The target is a bacterial acetyltransferase family protein.

Target sequence: MNLKIEIVNTQKAIDTCIDIRRQVFIVEQNVSPEEEADDLESIATHFLAYVDEIPAGTARLVKINNNLAQIGMVAVLKDHRNKNIGKLLMKEVISHAEKTGIKYLILGSQSYVVGFYEKFGFKAYGKEFADAGIPHYMMRLELCEAGMSKQKLFISVL

Starting nanobody, numbered sequentially along the chain rather than by an antibody scheme: QVQLQESGGGLVQAGGSLRLSCAASGSNFIVLIMGWYRQAPGKEREFVAGIRLRGKTNYADSVKGRFTISRDNAKNTVYLQMNSLKPEDTAVYYCAVEAYVVPPPGGSGPKILDYWGQGTQVTVSS

In silico complex, binder last:
Amino acid sequence: MNLKIEIVNTQKAIDTCIDIRRQVFIVEQNVSPEEEADDLESIATHFLAYVDEIPAGTARLVKINNNLAQIGMVAVLKDHRNKNIGKLLMKEVISHAEKTGIKYLILGSQSYVVGFYEKFGFKAYGKEFADAGIPHYMMRLELCEAGMSKQKLFISVL
Amino acid sequence: QVQLQESGGGLVQAGGSLRLSCAASGSNFIVLIMGWYRQAPGKEREFVAGIRLRGKTNYADSVKGRFTISRDNAKNTVYLQMNSLKPEDTAVYYCAVEAYVVPPPGGSGPKILDYWGQGTQVTVSS
Repeated sequence: MNLKIEIVNTQKAIDTCIDIRRQVFIVEQNVSPEEEADDLESIATHFLAYVDEIPAGTARLVKINNNLAQIGMVAVLKDHRNKNIGKLLMKEVISHAEKTGIKYLILGSQSYVVGFYEKFGFKAYGKEFADAGIPHYMMRLELCEAGMSKQKLFISVL
Repeated sequence: QVQLQESGGGLVQAGGSLRLSCAASGSNFIVLIMGWYRQAPGKEREFVAGIRLRGKTNYADSVKGRFTISRDNAKNTVYLQMNSLKPEDTAVYYCAVEAYVVPPPGGSGPKILDYWGQGTQVTVSS
């Protein structure tokens, strides 16, 4: 089994990412993502996961400002679950954010999935809220920057 | 939250020009679409011009060739250059913004929201 994650830049590949999201969120979960907008997708970094050259999962990274980016739209097709694809997607997104100088990553997690993101160092913050009738928490990860105190940077960004 | 600050309205003779500006400010947001609507006395509010994040523009037929919309993404500012003004251009002009907003800690998750300016009067005398 050959697993590959890549950042994709062609509209055809981005459309594949969007199709995976629709299969997972709309068809399987009956949830329409409210944050899917053409302009947002055009500035996002799209990650596409393959199993033996077949598209299997996706994630999206949106840079909010120079220090903050939001991970979203993490989806793995049902037939490809339990193959660590979600873990590999998260590792690649975090690695990319570090390489491009992002200081903080945030995401919204369904409450029962919080444990998955905690394995990467994300911490839930704020109150539980409903999104499309499903309980969620916002989660945050501070990325290290050489020579700077995380506490000072955290205060200035948030 | 996103706040909008409009400027540039006023009184001008027919055939003249005005330039409207609208700056969006706040924390943790991305402006996706910026644009202008107008409302003349006794009429419904109507679309004038819009510009997307990557620069694609759209204009109402009544202003094509006379009005030019532009944006400065570094300043989150949209401009409307209005040339060859006619008395029928007299209206209150409203800035409108569609933004992706990340609320502060303890709020809801990120949302796409619409914001409106307070409006600026443009009066074109004959």

Every structure and outcome described here is a model's prediction, plausible but untested by experiment.

The first candidate carries V102Y in the binder's CDR3, where the valine rests against target residues I64 and I106. Predicted binding is much weaker, and the starting design remains the current lead. The model finds no reliable placement for the mutant, which suggests that this hydrophobic patch accommodates a small branched side chain but not a phenol ring.

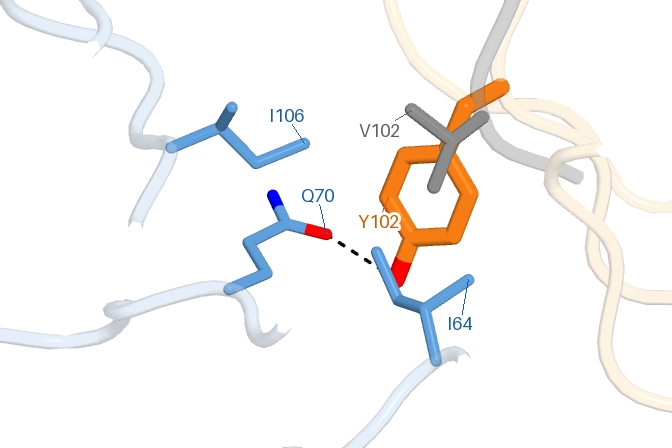
V102Y near target I64, Q70 and I106, with the old side chain in gray, the new one in orange and target residues in blue. Each close-up shows one of several predicted models, with close polar atoms joined by dashes; the text goes by what most predictions agree on, which may be fewer bonds.

P105N+G107N alters two CDR3 residues: P105 lies against target Y125, while G107 only grazes target F129. Predicted binding is stronger, and the pair is carried forward as the current lead. N107 packs against target K127 and hydrogen-bonds to its backbone, whereas N105 merely brushes Y125 and G126. Elsewhere, binder R54 settles against target S42, and binder K111 loses its salt bridge to target E34. The new hydrogen bond may explain the gain, but neither mutation is tested alone.

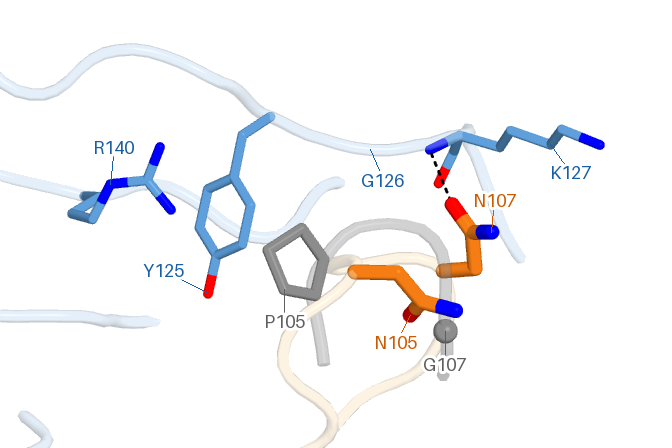
P105N+G107N beside target Y125, G126, K127 and R140.

I112F enlarges a CDR3 residue that has only glancing contact with target E35 and A37. Predicted binding is essentially unchanged, so I112 stays. The ring does reach target E36, A37 and L40, but covering this partly acidic surface apparently brings no net benefit.

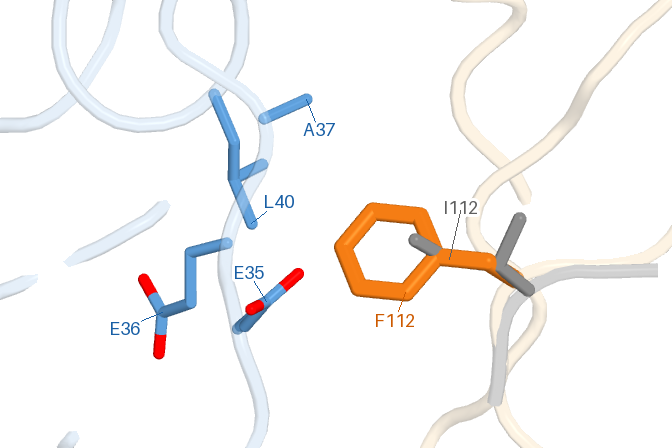
I112F with target E35, E36, A37 and L40.

S108H replaces a CDR3 serine at the fringe of target F129 and M138. The candidate matches the current lead in predicted binding and is set aside. Histidine engages those residues no more closely than serine does.

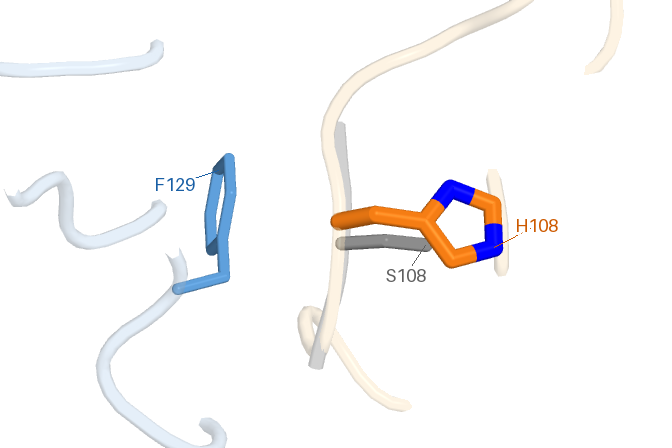
S108H next to target F129.

In CDR1, I30F changes a residue that sits against target I43 and I64. The result is much weaker predicted binding, and the isoleucine is kept. Phenylalanine touches the same two residues, so the contacts alone do not explain the loss. A flat, rigid ring may fit these aliphatic neighbors less well than a branched chain.

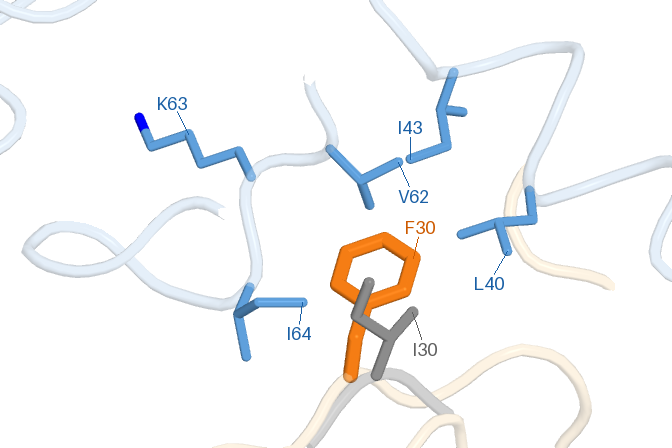
I30F among target L40, I43, V62, K63 and I64.

R54N shortens and neutralizes a CDR2 residue that leans on target S42. Predicted binding holds level, and the current lead stands. Asparagine only skims target D39 and S42, and binder P110 loses its contact with target M138. The arginine's length and charge therefore seem dispensable.

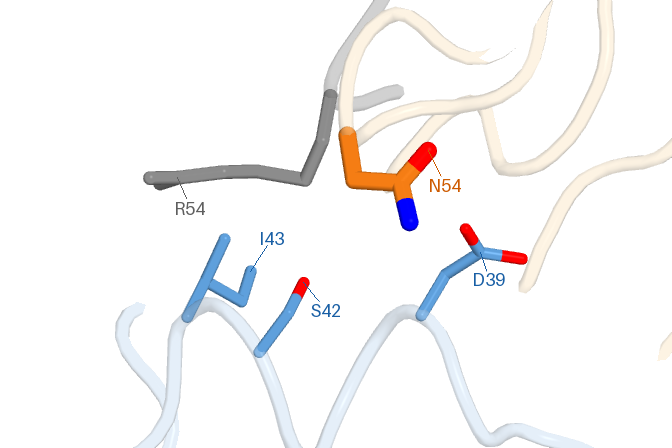
R54N near target D39, S42 and I43.

G106I+G109S gives side chains to two CDR3 glycines. Both lie loosely over target F129 and M138, and G106 also approaches the target loop from Y125 to K127. Predicted binding is far weaker, and both mutations are dropped. The new contacts look favorable: the isoleucine meets target Y125 and G126, and the serine packs against F129 and hydrogen-bonds to D131. The loop may need a glycine's backbone freedom at one of these positions, although the pair cannot show which.

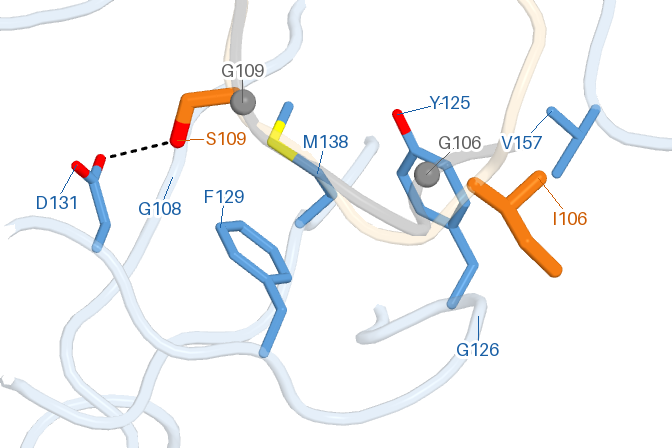
G106I+G109S with target residues including Y125, G126, F129, D131 and M138.

R52Y replaces the CDR2 arginine that lies against target D39 and forms a salt bridge with it. With tyrosine, predicted binding is weaker, so R52 remains. The new residue makes no lasting contact with the target, and the loss of the charge pair is the likely cost.

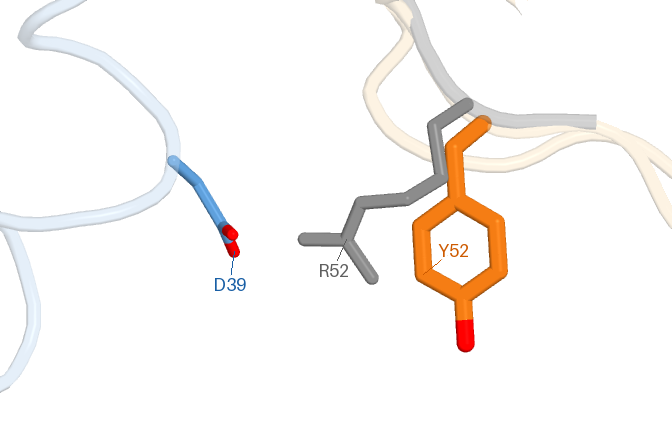
R52Y opposite target D39.

L53E+R54D makes two CDR2 residues acidic. In the current lead, L53 contacts target D39 and I43, and R54 contacts target S42. This candidate is much weaker in predicted binding and is discarded. No dependable binding arrangement emerges. Two carboxylates near D39 could repel it, and a hydrophobic partner for I43 is removed as well, but these effects cannot be separated.

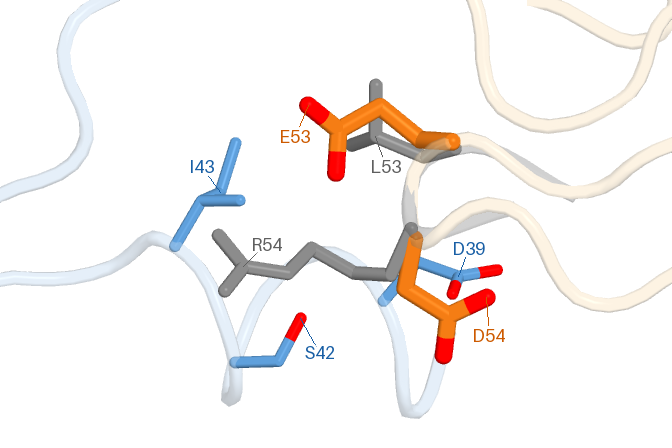
L53E+R54D laid onto the current lead's pose, near target D39, S42 and I43.

F29W enlarges a CDR1 aromatic residue that scarcely reaches target I64. Predicted binding is weaker, and F29 is retained. Tryptophan is just as remote from I64, leaving the loss unexplained by target contacts. The larger ring might disturb the shape of CDR1 itself.

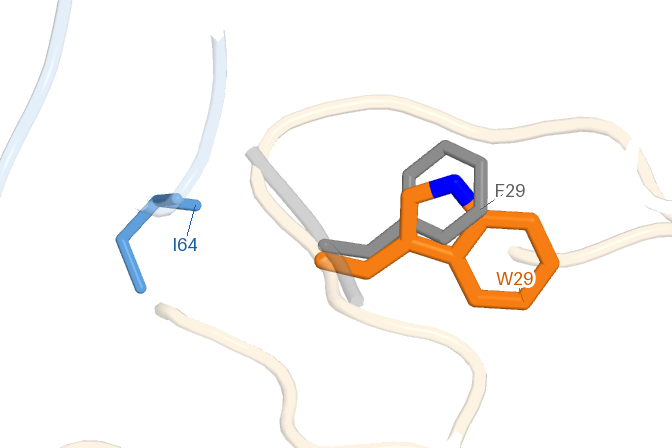
F29W near target I64.

S108T adds a methyl group to the CDR3 serine bordering target F129 and M138. There is no appreciable change in predicted binding, and the serine stays. Threonine, like histidine, remains at the margin, suggesting that this side chain contributes little to recognition.

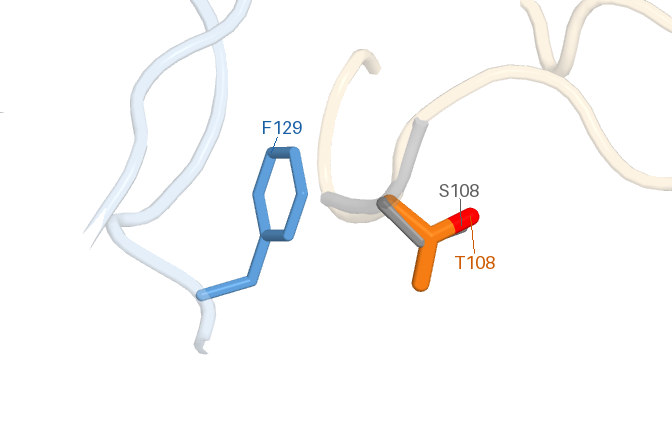
S108T next to target F129.

Y100F removes the hydroxyl from a CDR3 tyrosine that packs against target L40 and I64 and hydrogen-bonds to target Q70. Predicted binding is about equal, so the current lead keeps Y100. Phenylalanine gives up the hydrogen bond but contacts E35 and V62 as well as L40 and I64. Binder L32 and I112 gain contacts with target D39 and E35, respectively, while binder N28 loses its hydrogen bond to target N65. The ring probably matters more than the hydroxyl, though these shifts could also offset one another.

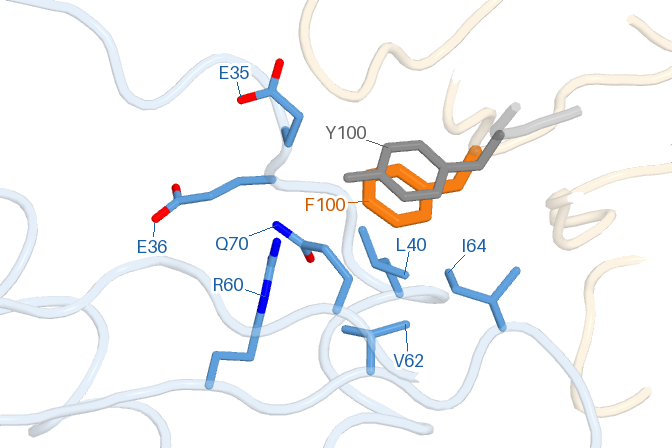
Y100F surrounded by target residues including E35, L40, V62, I64 and Q70.

R54H+V102K combines a mutation in CDR2, where R54 touches target S42, with one in CDR3, where V102 touches target I64 and I106. Predicted binding becomes much weaker, and neither is adopted. The model cannot settle on a bound position. Lysine is the likelier cause, since it brings a charge to a hydrophobic patch and position 54 has already tolerated asparagine, but histidine may contribute.

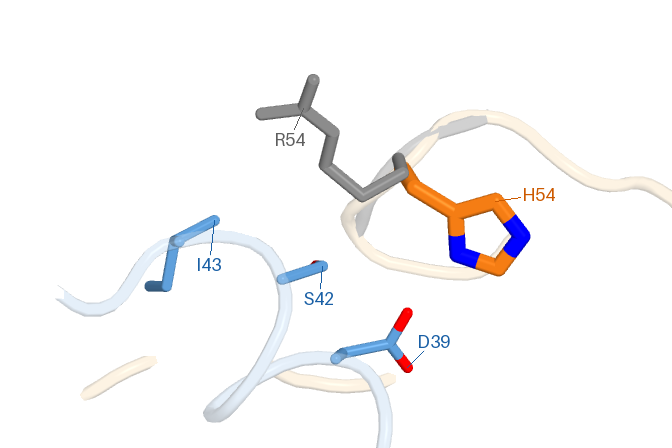
R54H from the R54H+V102K candidate, laid onto the current lead's pose near target D39, S42 and I43.

V102Y+P110W introduces two large aromatics into CDR3, replacing the valine against target I64 and I106 and the proline against target M138. Predicted binding is far weaker, leaving the current lead in place. The residues effectively trade partners: W110 takes I64, Q70 and I106, while Y102 moves to M138. Binder L32 and the backbone of L53 gain contacts with target D39, but binder N28 loses target N65 and L68, and N107 loses its hydrogen bond to target K127. The bulk appears to rearrange the loop, and tryptophan fails to rescue a tyrosine that is already unfavorable alone.

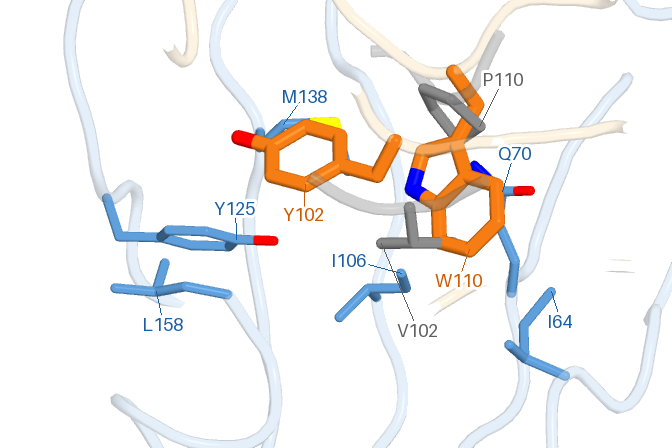
V102Y+P110W with target residues including I64, Q70, I106 and M138.

L53A trims the CDR2 leucine that lies against target D39 and I43. The mutation makes predicted binding much weaker, and it is not kept. No well-defined complex is obtained. A methyl group is probably too short to cover I43, pointing to this hydrophobic contact as an anchor.

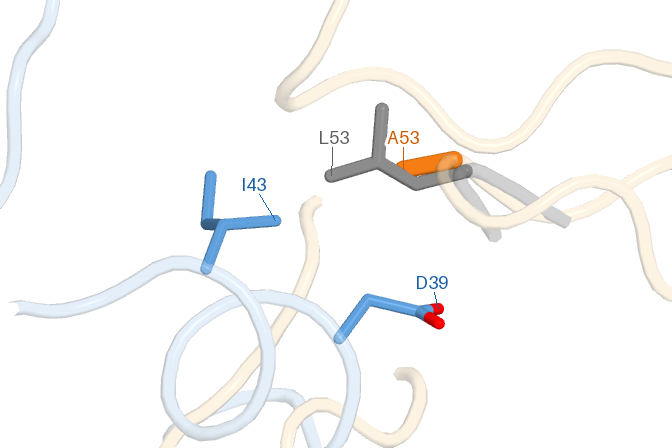
L53A laid onto the current lead's pose, beside target D39 and I43.

L53I changes the branching of the same leucine, next to target D39 and I43, without changing its size. Predicted binding is stronger, and this candidate becomes the current lead. Isoleucine keeps the contact with I43 and leaves D39, which binder L32 now touches. Binder R54 also regains a hydrogen bond to the backbone of target S42. Branching closer to the main chain may preserve the hydrophobic anchor while letting its neighbors seat better.

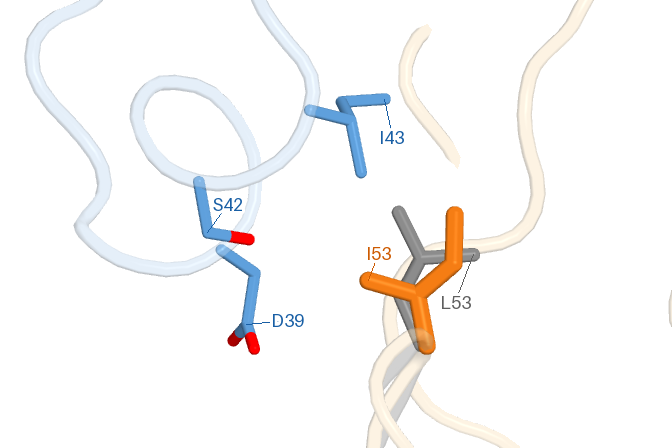
L53I with target D39, S42 and I43.

G109L places a hydrophobic side chain on the CDR3 glycine that lightly touches target F129 and M138. Stronger predicted binding follows, and the mutation joins the current lead. Leucine packs against target G108, F129 and D131, and binder I112 gains contact with target E35. The side chain probably fills space that glycine leaves open beside F129. Since position 109 can do without glycine, G106I becomes the likelier cause of the loss with G106I+G109S, although serine is never tested alone.

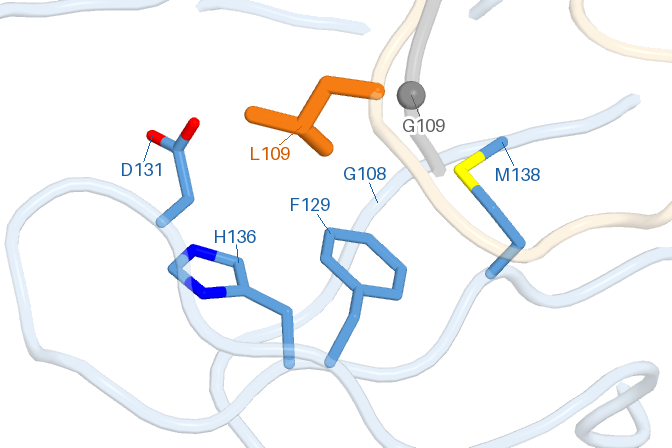
G109L among target G108, F129, D131, H136 and M138.

The best design overall carries L53I+P105N+G107N+G109L. Its predicted binding is much stronger than that of the starting nanobody, and its interface is modelled with confidence.

Final sequence: QVQLQESGGGLVQAGGSLRLSCAASGSNFIVLIMGWYRQAPGKEREFVAGIRIRGKTNYADSVKGRFTISRDNAKNTVYLQMNSLKPEDTAVYYCAVEAYVVPPNGNSLPKILDYWGQGTQVTVSS

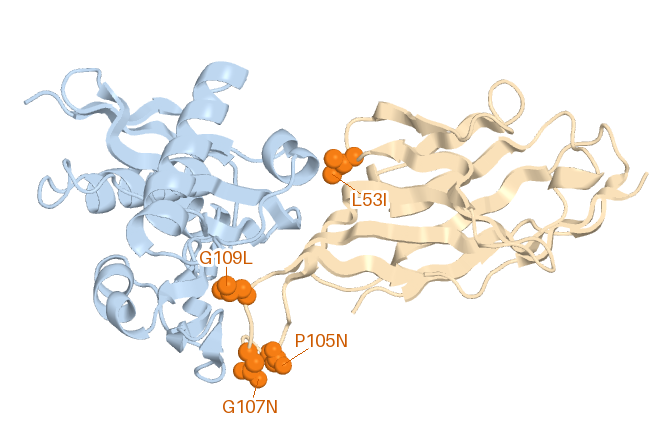
The final complex, with the target in pale blue, the binder in pale orange and the side chains that differ from the start as orange spheres.

For this target, the predictions favor well-fitted aliphatic side chains over its hydrophobic surface: isoleucine at binder position 30 against target I43 and I64, isoleucine at 53 against I43, valine at 102 against I64 and I106, and leucine at 109 beside F129. Binder position 100 suits an aromatic ring over target L40, V62 and I64, with or without a hydroxyl. Among the polar contacts, the predictions favor R52 paired with target D39, and N107, introduced together with N105, bonded to the backbone of target K127. Binder positions 54, 108 and 112 tolerate the single mutations tried there without gaining from them.

The changes to avoid are larger rings at binder positions 29, 30 and 102, loss of the arginine at 52 and a truncated side chain at 53. On the less direct evidence of paired mutations, the predictions also argue against acidic residues near target D39, a charge at binder position 102 and bulk in place of binder G106. Added contacts alone do not ensure stronger predicted binding, and each side chain apparently has to suit both the target surface and the loop that carries it.